Design review of a minibinder against a lactose/cellobiose PTS IIB subunit

The target is the lactose/cellobiose-specific IIB subunit of a phosphotransferase system (PTS) from Bacillota, or possibly one domain of it.

Target sequence: MKRILLVCGSGICTSTAVNQKVSKALDERGLKGQYKITQGKASEVAGQSSNYDLCISTTVLGGECHCPLIIGTQFLLGRNTEKLVDEIVEILSR

Starting design, a 66-residue minibinder: SKEEILSAIQSAIDSLIEALVKVIFANDNGHGLDDDAMEEIERIADSIFDTIMSLQRLWEKVLSSN

Structure prediction before any mutation:
Amino acid sequence: MKRILLVCGSGICTSTAVNQKVSKALDERGLKGQYKITQGKASEVAGQSSNYDLCISTTVLGGECHCPLIIGTQFLLGRNTEKLVDEIVEILSR
Amino acid sequence: SKEEILSAIQSAIDSLIEALVKVIFANDNGHGLDDDAMEEIERIADSIFDTIMSLQRLWEKVLSSN
């Protein structure tokens, strides 16, 4: 089970939108049931990121991230995401 | 101060993310709009996205400055 921390600087609506887009992309890659996405606050990344296999953020992070970090803003736009999804799948395969 | 500038840039990024979500929501619910209107909404969304990326680069420049 791979653990993904998803953080946005704005409200829960933005985090939920990114979660849905990422989940769809990973399920299409055959990863359904092999990952779990947890939505959190950007301020929690420094203290929590070591518990996760990947962090996806739509905002800048002032503190350290102790796992691989992907800027996920492209998922909101909803196009040209294949390269980003390839990178995510590669990170999760480690 | 540097800290105030960094905080302002982060706030601007977060506000623009909210705006981007609203524009995308309008695009997803744009049933009945003609092709020109839909295309303009997409151009506006791209512009907001590009501005967010520019602000992220500025944030990094300010962070690394003296």

The site includes the target's loop residues G9 to G11 and T58 to G62, strand residue I71, helical residues T14, T73, Q74, L76 and L77, and R79 in the following loop. The binder meets it with two helices. Every structure and binding outcome described here is a computational prediction rather than a measurement.

The first design makes W59->Y in binder helix 2, where the tryptophan rests against target V60, L61 and G62. Applied to the starting design, the edit is predicted to be binding-neutral. The tyrosine reaches only V60, and binder I24 loses contact with target L76. The wider reach of tryptophan seems dispensable, but the start remains the running best.

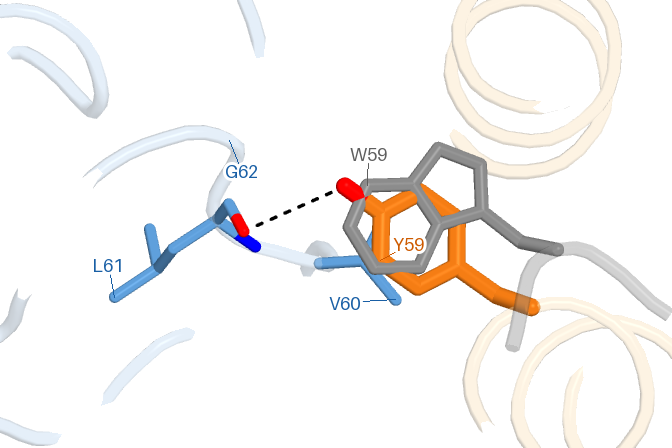
W59->Y beside target V60, L61 and G62, with the old side chain in gray, the new one in orange and target residues in blue. Dashes in these pictures mark polar contacts in a single prediction; only those that persist from model to model count as bonds in the text.

The next design makes I17->T in helix 1, where the isoleucine lies against target T14 and L76. In silico, this should raise affinity for the target. The threonine only grazes target T14, T58 and L76, and binder I24 again slips from L76, so the contacts do not explain the gain. A smaller, more polar side chain may sit more comfortably between the target's threonines. This design becomes the running best.

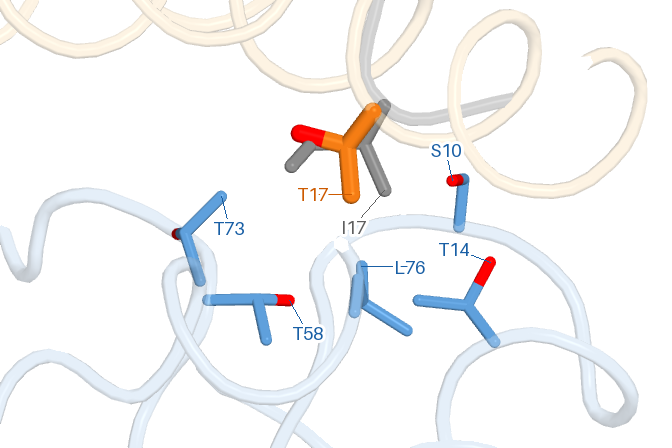
I17->T among target S10, T14, T58, T73 and L76.

Binder I13 touches target V60. With I13->H, the predicted association with the target seems to hold. The histidine contacts target T59 as well as V60, and binder W59 gains a hydrogen bond to the backbone of target L61. Binder D14, M53 and Q56, however, lose their packing against target G9, T73 and V60 respectively. Gains and losses may cancel, and I13 stays.

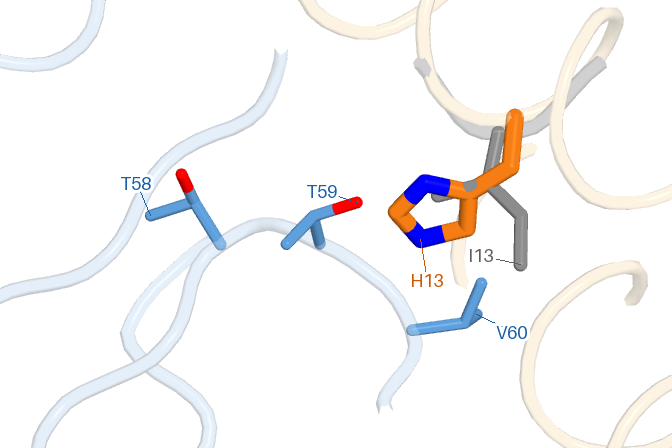
I13->H next to target T58, T59 and V60.

Binder V21 sits against target T14 and L76. If V21->L is made, modelled binding is likely to be comparable. The leucine keeps T14 but exchanges L76 for target C13, which looks like an even trade. The edit is not kept.

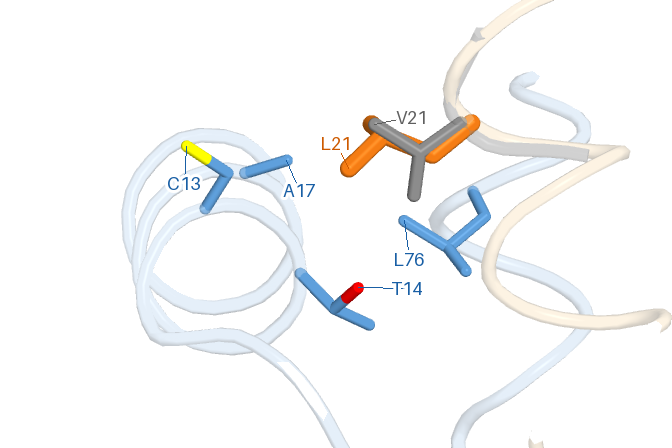
V21->L with target C13, T14, A17 and L76.

F49->N and I52->Y come together in helix 2. Binder F49 covers target T73, Q74 and L77, while I52 also leans on T73. Applied to the running best, the pair is predicted to disfavor binding strongly. The binder can no longer be placed reliably, so its new contacts are unknown. Losing the phenyl ring may strip away important nonpolar packing, or the tyrosine may crowd T73, but the effects cannot be separated. Both edits are dropped.

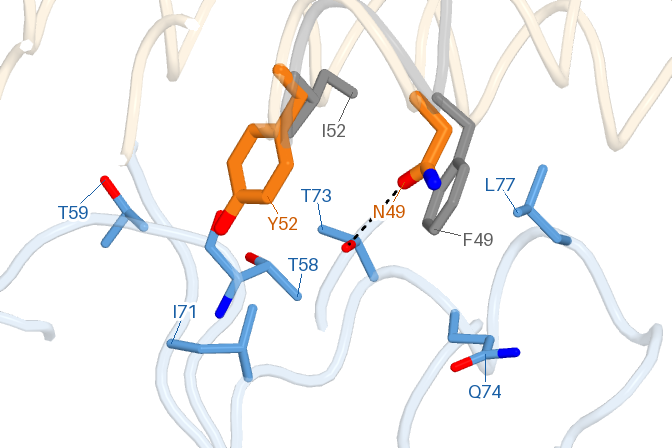
F49->N and I52->Y near target I71, T73, Q74 and L77.

Q10->M replaces a helix 1 glutamine that lies against target V60. In silico, it should not alter affinity. The methionine meets the same valine, while binder M53 loses contact with target T73. A more hydrophobic side chain apparently adds little here, and Q10 remains.

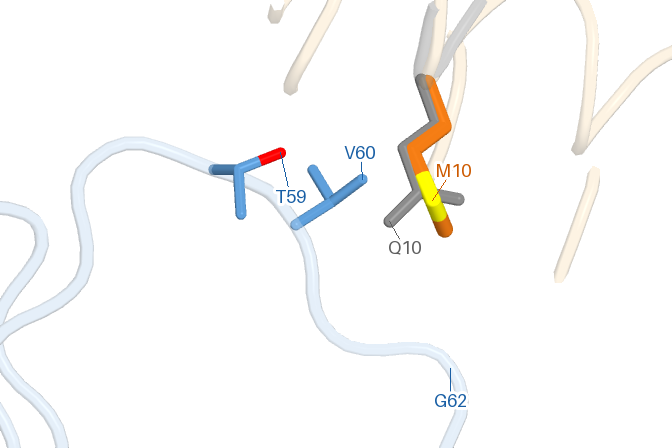
Q10->M beside target T59, V60 and G62.

Binder A45, in helix 2, just brushes target L77. With A45->F, the modelled association seems to deteriorate. The ring makes hardly any contact with L77 either. Elsewhere, binder I24 regains target L76, the backbone of binder E42 hydrogen-bonds to target R79, and binder M53 leaves target T73. These shifts do not clearly explain the loss, though the position may accommodate bulk poorly. A45 is retained.

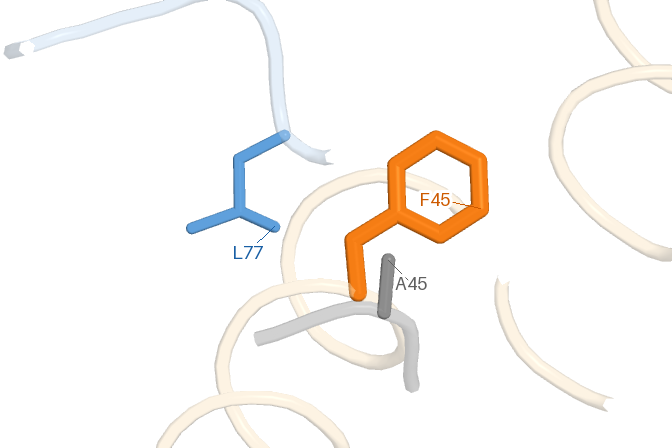
A45->F next to target L77.

Binder Q56, also in helix 2, rests on target V60. If Q56->M is made, binding is predicted to be better. The methionine spans target T59, V60 and I71, probably because a flexible nonpolar chain suits this largely hydrophobic patch better than an amide does. Binder M53 loses target T73 here too, so that contact seems a poor guide to outcome. M56 joins T17 in the running best.

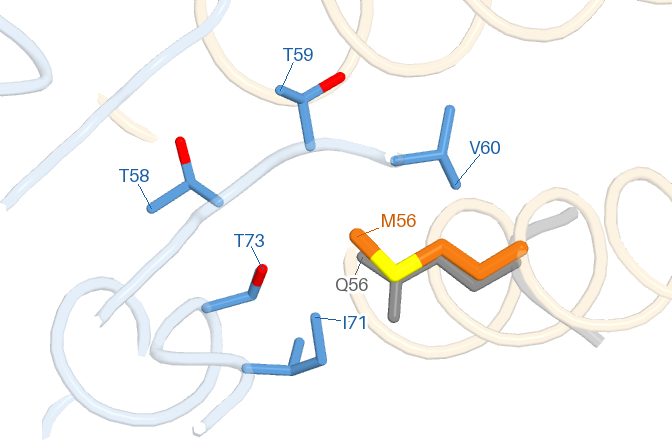
Q56->M among target T58, T59, V60, I71 and T73.

E18->T shortens a helix 1 side chain that hydrogen-bonds to target S10. Applied to the running best, it is computed to be binding-neutral. The threonine has no lasting contact with the target, which suggests the bond is worth little, as is common where water competes for the same groups. E18 stays.

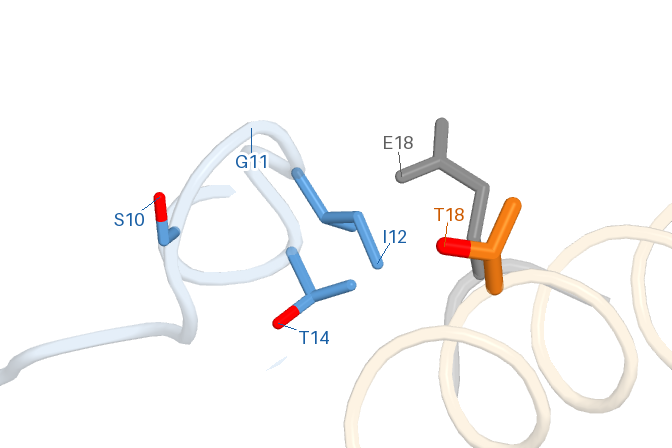
E18->T near target S10, G11, I12 and T14.

The next design combines I24->V and N27->R in helix 1. Binder I24 only skims target L76 and L77, and N27 has no consistent partner on the target. In silico, the pair should raise affinity. The valine skims the same leucines, the arginine hydrogen-bonds to the backbone of target L77, and binder E42 gains a salt bridge to target R79. The new polar contacts may outweigh the cost of placing an arginine near the positive target residues K21 and R79. Neither edit is tested alone, so the gain belongs to the pair, and both enter the running best.

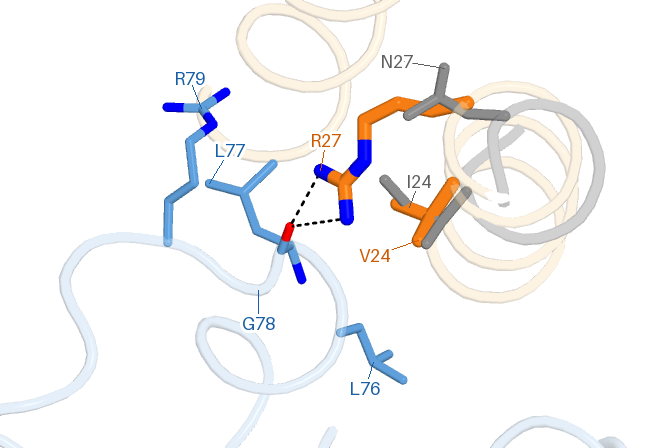
I24->V and N27->R alongside target L76, L77, G78 and R79.

Binder Q10 now both touches target V60 and hydrogen-bonds to its backbone. With Q10->I, the computed association seems to hold. The isoleucine keeps the packing without the hydrogen bond, so that bond appears to be optional. The edit is set aside.

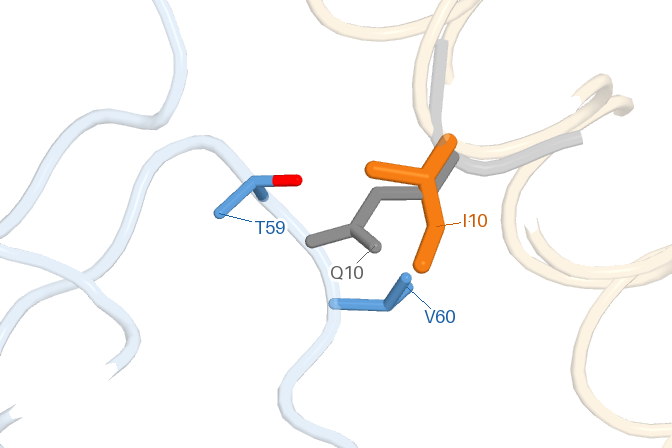
Q10->I beside target T59 and V60.

V21->A trims the binder valine that contacts target T14 and L76. If it is made, predicted binding is likely to be comparable. The alanine scarcely reaches either residue. Together with the leucine result, this suggests that side-chain size matters little here over this range. V21 stays.

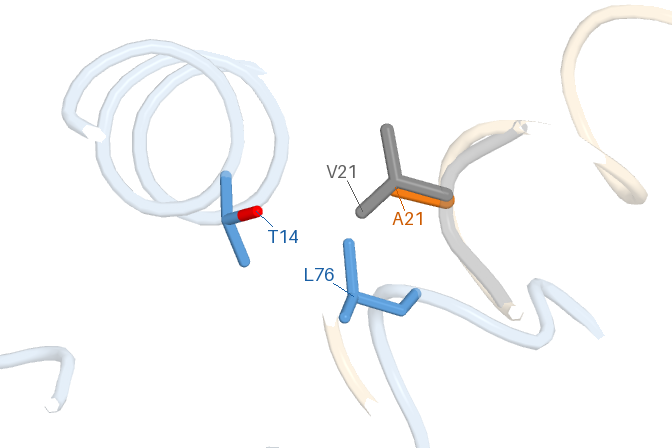
V21->A with target T14 and L76.

Q10->S replaces the binder glutamine that engages both the side chain and backbone of target V60. Applied to the running best, it is expected to be binding-neutral. The serine makes only glancing contact with target T59 and V60, so even the packing at this position seems to contribute little. The running best is unchanged.

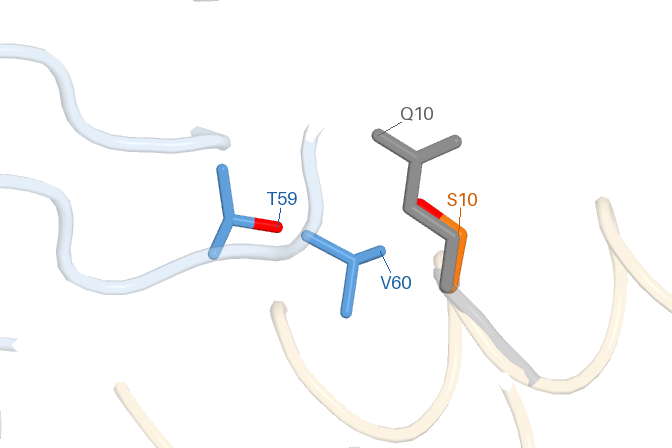
Q10->S next to target T59 and V60.

Another design pairs Q10->K, at that same contact with target V60, with I41->A, at a helix 2 position that does not regularly touch the target. In silico, these edits should not alter affinity. The lysine lies against V60 without the backbone hydrogen bond, and the alanine stays out of the interface. Both positions appear tolerant, and neither edit is kept.

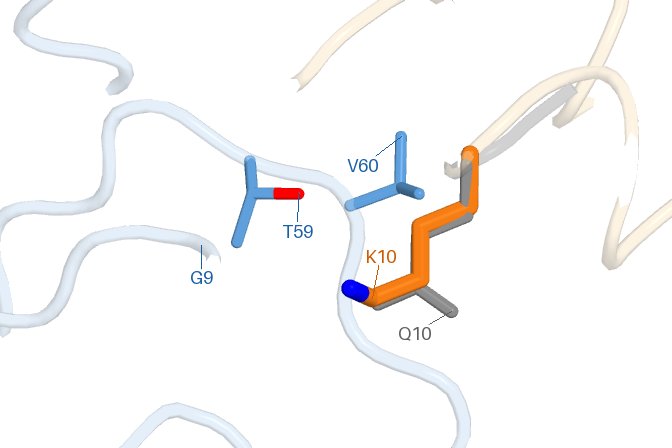
Q10->K near target G9, T59 and V60.

Q10->K is next combined with V21->A, changing the binder's contacts with target V60 and with target T14 and L76 at once. With both edits, the predicted association seems to hold. The lysine rests on V60 and the alanine on L76, in keeping with the tolerance each position shows in earlier designs. Neither is carried forward.

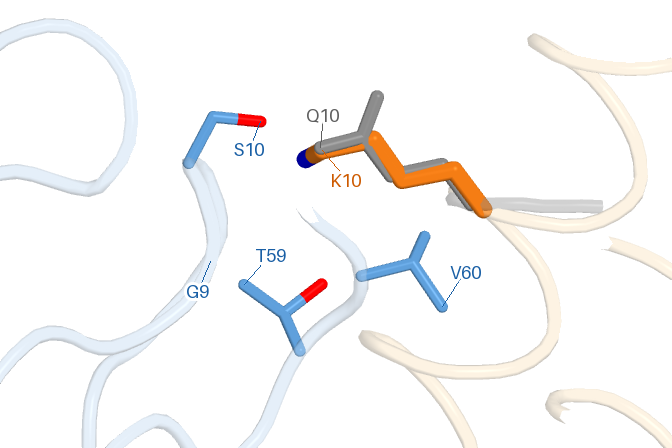
Q10->K with target G9, S10, T59 and V60.

Binder A26, in helix 1, makes no persistent contact with the target. If A26->I is made, modelled binding is likely to be comparable. The isoleucine makes none either, presumably because the position lies outside the interface. A26 remains.

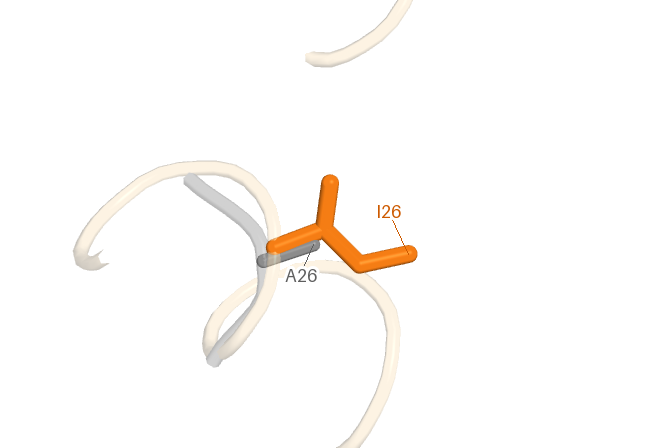
A26->I, with no target residue close enough to be drawn.

I13->L and A45->R change the binder residues that touch target V60 and graze target L77, respectively. Applied to the running best, the pair is predicted to disfavor binding. The leucine contacts target T59 and V60, while the arginine settles against L77, close to the like charge of target R79. Binder E42 loses its salt bridge to R79, and binder R27 moves away from R79 and loses its hydrogen bond to the L77 backbone. A poor fit for large side chains at binder position 45 would account for both this result and A45->F, with repulsion perhaps adding to it, but the leucine cannot be ruled out. Both edits are dropped.

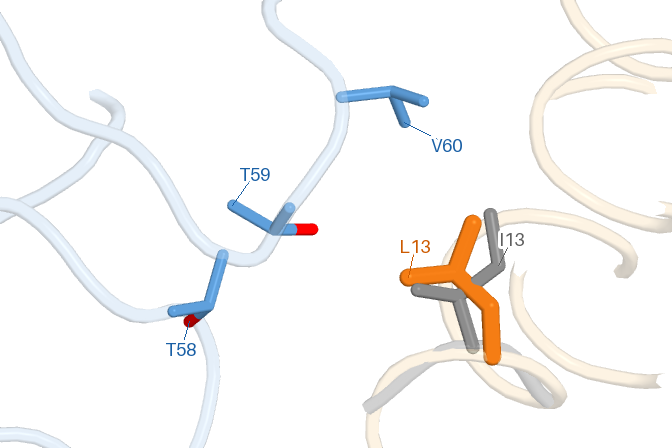
I13->L beside target T58, T59 and V60.

The best design overall carries I17->T, I24->V, N27->R and Q56->M. It is predicted to bind far better than the start, and its interface is modelled with confidence.

Final sequence: SKEEILSAIQSAIDSLTEALVKVVFARDNGHGLDDDAMEEIERIADSIFDTIMSLMRLWEKVLSSN

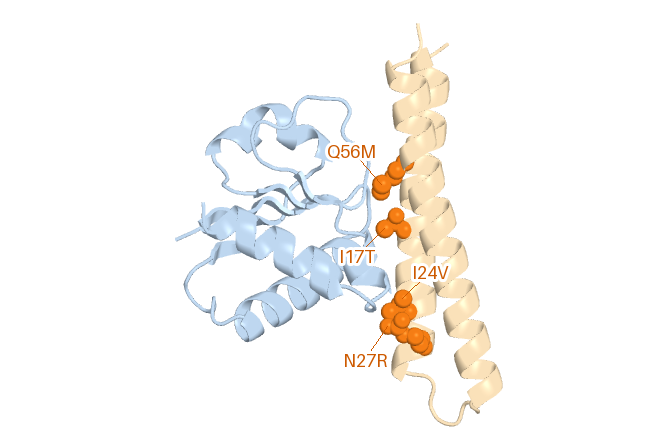
The whole final complex, with the target in pale blue, the binder in pale orange and the side chains that differ from the start as orange spheres.

The predictions favor a binder that lays a nonpolar face of helix 2 across the site. Binder F49 covers target T73, Q74 and L77, I52 meets T73, M53 meets I71, and a methionine at binder position 56 spans target T59, V60 and I71. Either tryptophan or tyrosine serves at binder position 59. On helix 1, threonine is preferred to isoleucine at position 17, binder I13 rests on target V60, and the unedited D14 and L20 engage target T59 and L76 respectively. Around target R79, the favored arrangement has acidic side chains at binder positions 42 and 46, with the V24 and R27 pair beside target L77.

Binder positions 10, 18, 21, 26 and 41 accept the substitutions tried without predicted benefit. The changes to avoid are replacing F49 and I52 together with asparagine and tyrosine, and putting a large side chain at binder position 45, where alanine remains the favored choice and a positive charge would sit close to target R79.